The binder, a nanobody, covered a partly helical surface of a phosphopantetheine-binding protein from Eubacteriales, where exposed nonpolar side chains lay among polar and acidic ones.

Target sequence: MERSEILSVLNAKIKEIKDNGKILSEDDYLDFKGAGLNSLELMTIIVYLEDYYEIEFEDEDLLISEYVYIKDLMDIVCKRMQLESL

Starting nanobody: QVQLQESGGGLVQAGGSLRLSCAASGSTSSFRWSGWYRQAPGKEREQVAGILLPHFPDYADSVKGRFTISRDNDTVYLQMNSLKPEDTAVYYCAAAFVRRGRSRQLDVYWGQGTQVTVSS

Residues are numbered sequentially along each chain, not by an antibody convention. In the starting model, the nanobody's binding loops, CDR1 to CDR3, surrounded the target's Met43, reaching Ser39, Leu63 and Val68 as well as the acidic Glu50 and Glu56. All structures and effects on binding were computed, not measured. Each mutant was made from, and compared with, the best design so far, called the template.

## Positions 31 and 56

Phe31→Ile/Phe56→Leu was best described as neutral for predicted binding, and the template was kept. Neither side chain at CDR1 position 31 contacted the target steadily. In CDR2, Phe56 had rested on target Val68, whereas leucine only grazed Leu62, Ser65 and Glu66. New contacts elsewhere, including binder Val98 with target Val47, may have compensated.

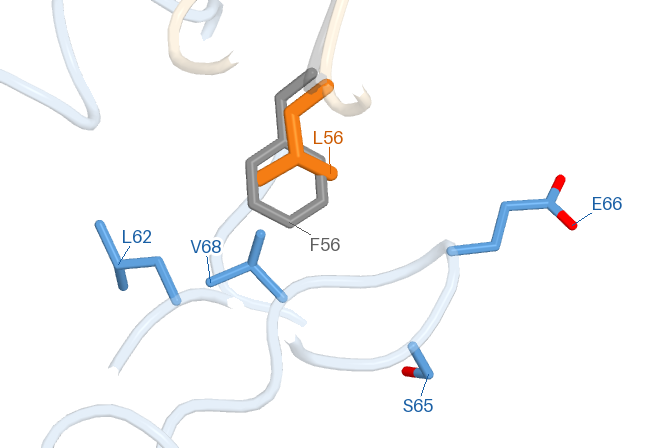
Phe56→Leu near target Leu62, Ser65, Glu66 and Val68, with the old side chain gray, the new one orange and target residues blue. Each close-up shows one of several predicted models, with close polar atoms joined by dashes; the text follows the consensus of the predictions, so the two can differ.

## Positions 50 and 104

According to the model, Gly50→Leu/Arg104→Ile greatly decreased binding. No reliable pose emerged, so explanations remained tentative. Leucine added bulk in CDR2 beside target Ser39, while isoleucine in CDR3 could not reproduce arginine's salt bridge to target Glu56.

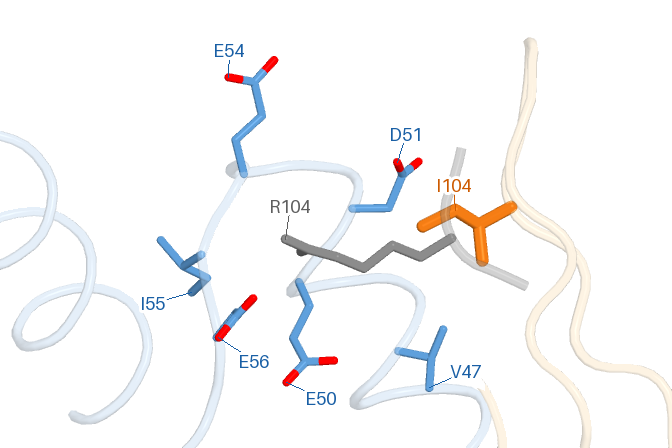
Arg104→Ile with target Val47, Glu50, Asp51 and Glu56.

## Positions 54 and 58

Versus the template, Pro54→Gly/Asp58→Ser was predicted to be the stronger binder, and it became the new template. Both CDR2 mutations reduced direct contact: glycine lost proline's packing on target Leu63, and serine lost aspartate's hydrogen bond to target Ser39. However, binder Arg32 and Gln47 gained hydrogen bonds to the target backbone at Phe57 and Ser39, respectively. A more flexible, less negative loop may have settled better on this acidic protein.

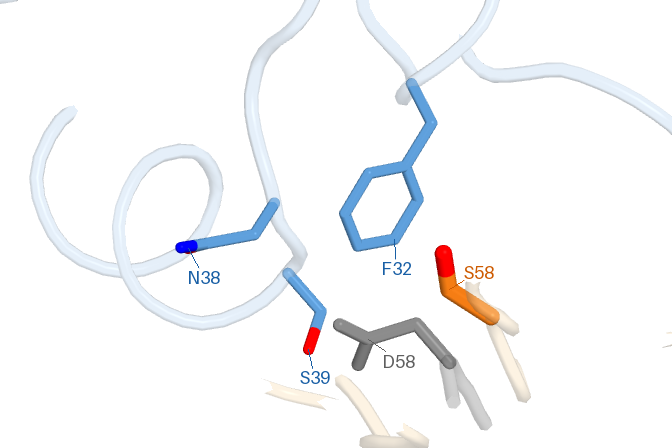
Asp58→Ser with target Phe32, Asn38 and Ser39.

## Positions 32 and 53

Arg32→Lys/Leu53→Phe amounted to a predicted setback. In CDR1, lysine still lay against target Met43 but lacked arginine's salt bridge to Glu50 and hydrogen bond to the Phe57 backbone. In CDR2, phenylalanine kept target Met43 and Leu62 while exchanging Phe57 for Ile46. The lost polar bonds or the bulkier ring could have been responsible.

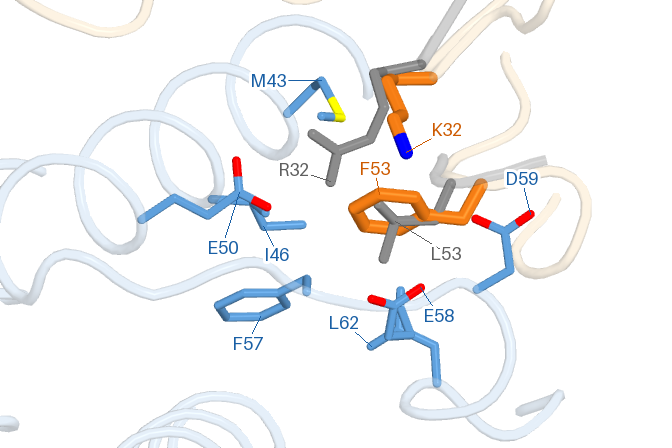
Arg32→Lys and Leu53→Phe with target Met43, Ile46, Glu50, Phe57 and Leu62.

## Positions 53 and 56

With Leu53→Phe/Phe56→Pro, the nanobody was expected to bind far less avidly. Phe53 lay against target Asp59 instead of the nonpolar Met43, Phe57 and Leu62. Pro56 touched target Glu66, where the aromatic ring had covered Ser65, Tyr67 and Val68. CDR2 thus appeared to trade hydrophobic packing for poorly matched acidic neighbors.

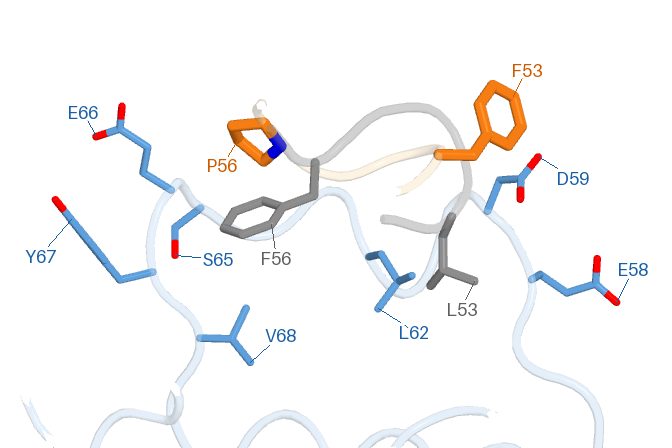
Leu53→Phe and Phe56→Pro with target Asp59, Leu62, Glu66, Tyr67 and Val68.

## Positions 32 and 104

Arg32→Lys/Arg104→Pro came out a winner for predicted binding and became the template. Lys32 kept target Met43 and formed a salt bridge with Asp59 instead of Glu50. Pro104 gave up arginine's salt bridges to target Glu50 and Glu56 but packed against Val47, Glu50 and Asp51, perhaps also stiffening CDR3. The backbone of binder Gly50 and Ile51 now hydrogen-bonded to target Ser39. Because lysine had earlier appeared in a weaker mutant, the gain could only be credited to the pair.

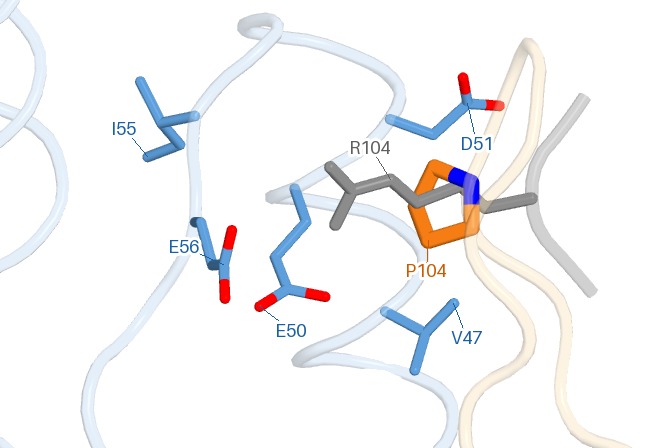
Arg104→Pro with target Val47, Glu50, Asp51 and Glu56.

## Positions 31 and 56 revisited

According to the model, Phe31→Ile/Phe56→Leu decreased binding on this template. Position 31 again made no steady contact. Phe56 now spanned target Leu62, Glu66, Tyr67 and Val68, whereas leucine merely brushed Ile64 and Val68, and the binder's backbone bonds to Ser39 disappeared. The once neutral pair probably had more to disrupt here.

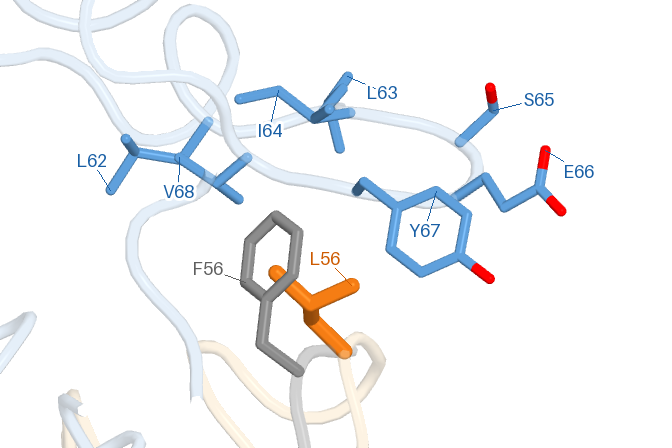
Phe56→Leu with target Leu62, Ile64, Glu66, Tyr67 and Val68.

## Positions 58 and 106

Against the template, Ser58→Gly/Leu106→Thr was predicted to be much the weaker binder. The model could not place it with confidence. Glycine lacked the hydroxyl of Ser58, which by now hydrogen-bonded to target Ser39. In CDR3, the smaller, more polar threonine was presumably a poor substitute for leucine against target Met43 and Val47.

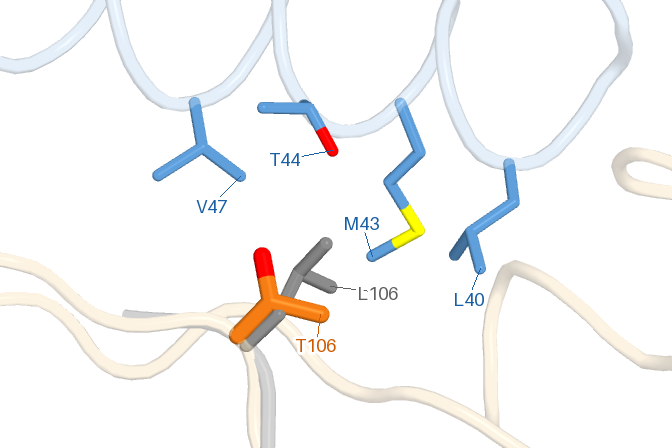
Leu106→Thr with target Leu40, Met43, Thr44 and Val47.

## Positions 53 and 106

The computed verdict on Leu53→Pro/Leu106→Ile was a large setback. Ile106 preserved packing on target Met43 and Val47 and added Thr44. Pro53, however, abandoned target Leu62 and Leu63 and scarcely reached Asp59. Binder Lys32 lost its salt bridge, and the backbone bonds to target Ser39 broke, suggesting that proline had distorted CDR2.

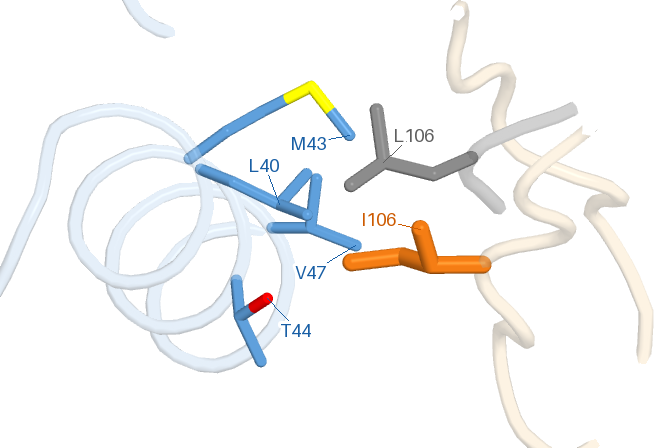
Leu106→Ile with target Met43, Thr44 and Val47.

## Positions 53 and 100

With Leu53→Phe/Arg100→Tyr, modelled binding became far less avid. Phe53 remained in contact, exchanging target Leu63 for Met43. In CDR3, Arg100 had formed salt bridges with target Glu50 and Glu56, which the uncharged tyrosine hardly touched. Lost charge pairing was a plausible cause, although every mutant carrying Phe53 had fared poorly.

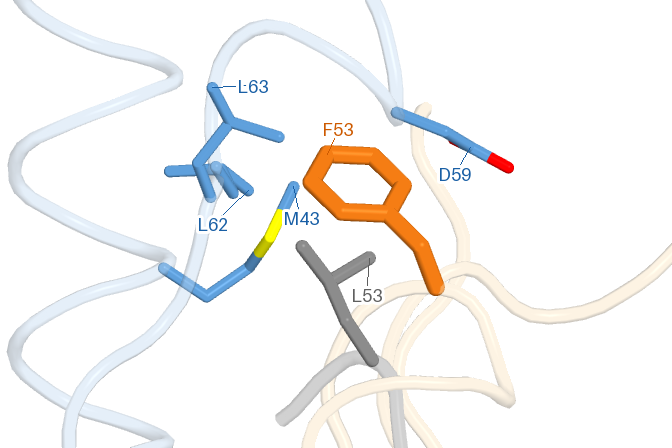
Leu53→Phe with target Met43, Asp59, Leu62 and Leu63.

## Positions 32 and 33

Lys32→Arg/Trp33→Ser was a heavy loser for predicted binding. Arginine retained the charge and the contact with target Met43, but not the salt bridge to Asp59. Its CDR1 neighbor Ser33 hydrogen-bonded to the backbone of target Ser39 and touched Met43, yet did not replace tryptophan's packing on Ser39 and Leu40. A hydrogen bond was perhaps little compensation for a broad ring.

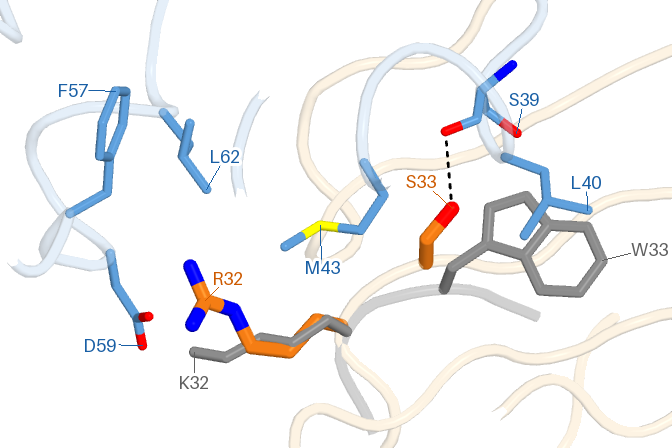
Lys32→Arg and Trp33→Ser with target Ser39, Leu40, Met43 and Asp59.

## Positions 52 and 58

The model indicated that Leu52→Thr/Ser58→Ala sharply decreased binding. In CDR2, Leu52 had covered target Leu42 and Met43; threonine instead hydrogen-bonded to the Leu62 backbone. Alanine, lacking a hydroxyl, lost serine's bonds to target Ser39. Each mutation seemed to mismatch its site, one adding polarity at a greasy patch and the other removing it beside a polar partner.

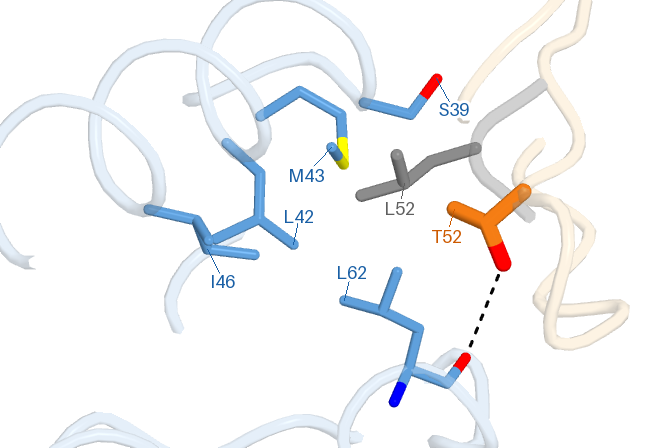
Leu52→Thr with target Leu42, Met43 and Leu62.

## Positions 50 and 56

Compared with the template, Gly50→Lys/Phe56→Ile was expected to be a far weaker binder. As with leucine at position 50, no dependable pose was found. Glycine's backbone had bonded to target Ser39, an approach that may have left little room for a side chain. Isoleucine also removed the ring that had covered target Tyr67 and Val68.

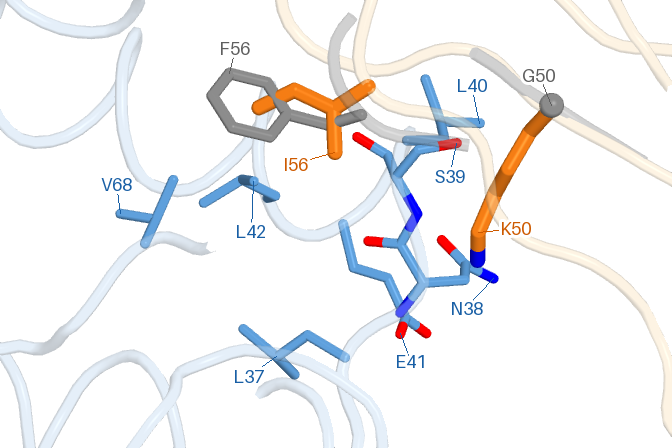
Gly50→Lys and Phe56→Ile, laid onto the template's pose, with target Asn38, Ser39, Leu40 and Val68.

## Positions 32 and 104 revisited

Lys32→Ser/Pro104→Arg added up to a major predicted setback. Serine still touched target Met43 but could not form a salt bridge with Asp59. The restored arginine paired with target Glu50, yet lost proline's packing on Val47, and the backbone bonds to target Ser39 vanished. Adding a salt bridge in one loop apparently did not offset these losses.

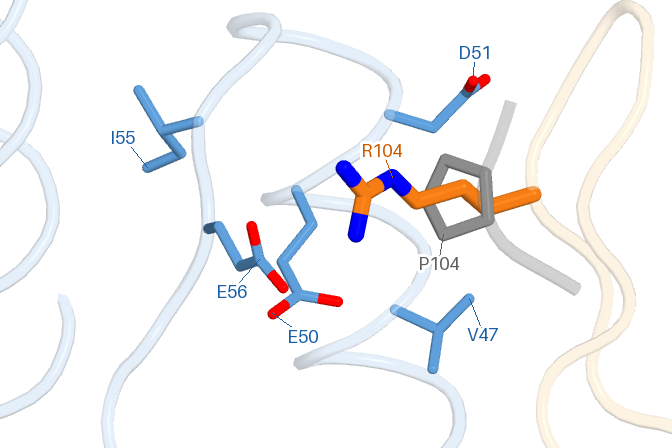
Pro104→Arg with target Val47, Glu50 and Asp51.

## Positions 33 and 53

With Trp33→Tyr/Leu53→Ile, the nanobody was predicted to bind less avidly. Tyrosine preserved packing on target Ser39 and Leu40 but lost the hydrogen bond to Ser39. Isoleucine, which branches nearer the backbone than leucine, touched target Asp59 without reaching Leu62 or Leu63. Even conservative mutations seemed to loosen the fit.

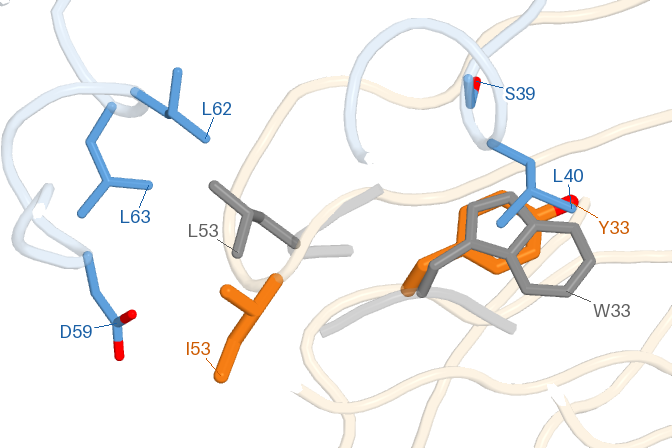
Trp33→Tyr and Leu53→Ile with target Ser39, Leu40, Asp59, Leu62 and Leu63.

## Positions 32 and 100

Lys32→Asp/Arg100→Trp lost by a wide margin in predicted binding. Asp32 stayed against target Met43, but the salt bridge to Asp59 was gone. Trp100 only skimmed target Glu50, forfeiting arginine's pairing with Glu50 and Glu56. Removing positive charges and adding a negative one probably suited this acidic surface badly.

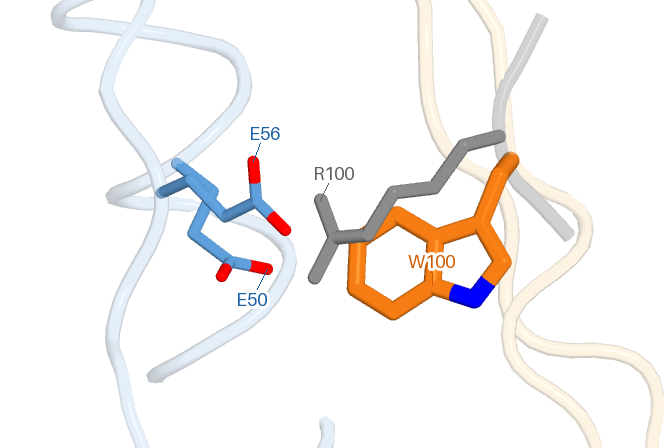
Arg100→Trp with target Glu50 and Glu56.

## Positions 33 and 98

According to the model, Trp33→Glu/Val98→Asn decreased binding. Glu33 kept tryptophan's partners, target Ser39 and Leu40, and added Met43 and a bond to the Leu40 backbone. In CDR3, Asn98 packed on target Met43 and Val47, which valine had only brushed, and hydrogen-bonded to Glu50. These gains did not explain the outcome. The cost may have come from burying polar groups, or from binder Gly50 and Ser58 losing bonds to target Ser39.

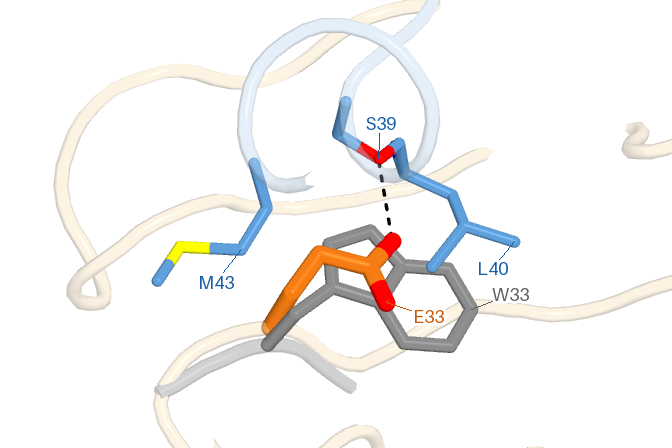
Trp33→Glu with target Ser39, Leu40 and Met43.

## What the predictions favored

The best design carried Arg32→Lys/Pro54→Gly/Asp58→Ser/Arg104→Pro. It was predicted to bind far better than the starting nanobody, with a confidently modelled interface.

Final nanobody: QVQLQESGGGLVQAGGSLRLSCAASGSTSSFKWSGWYRQAPGKEREQVAGILLGHFPSYADSVKGRFTISRDNDTVYLQMNSLKPEDTAVYYCAAAFVRRGRSPQLDVYWGQGTQVTVSS

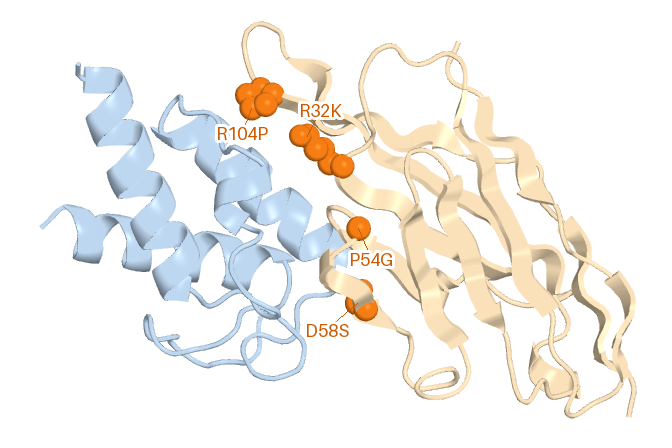
The final complex, with the target pale blue, the nanobody pale orange and the side chains that differ from the start as orange spheres.

Because mutations came in pairs, preferences at single positions remained inferences. The predictions favored nonpolar cover for the target's hydrophobic residues: binder Leu52 on Leu42 and Met43, Leu106 and Pro104 on Val47, Leu53 on Leu62 and Leu63, and the aromatic Phe56 on Tyr67 and Val68. Target Ser39 was best served by close hydrogen bonding from binder Trp33, the small polar Ser58, and the backbone of Gly50 and Ile51. The acidic rim suited positive side chains, with binder Lys32 facing Asp59 and Arg100 facing Glu50 and Glu56.

The predictions argued against bulk at binder position 50, replacing the rings at 33 and 56, reshaping Leu53, polar residues at 52 and 106, and removing the hydroxyl at 58 or the charges at 32 and 100. Extra contacts were no benefit in themselves, and weaker mutants repeatedly lost the backbone bonds to target Ser39.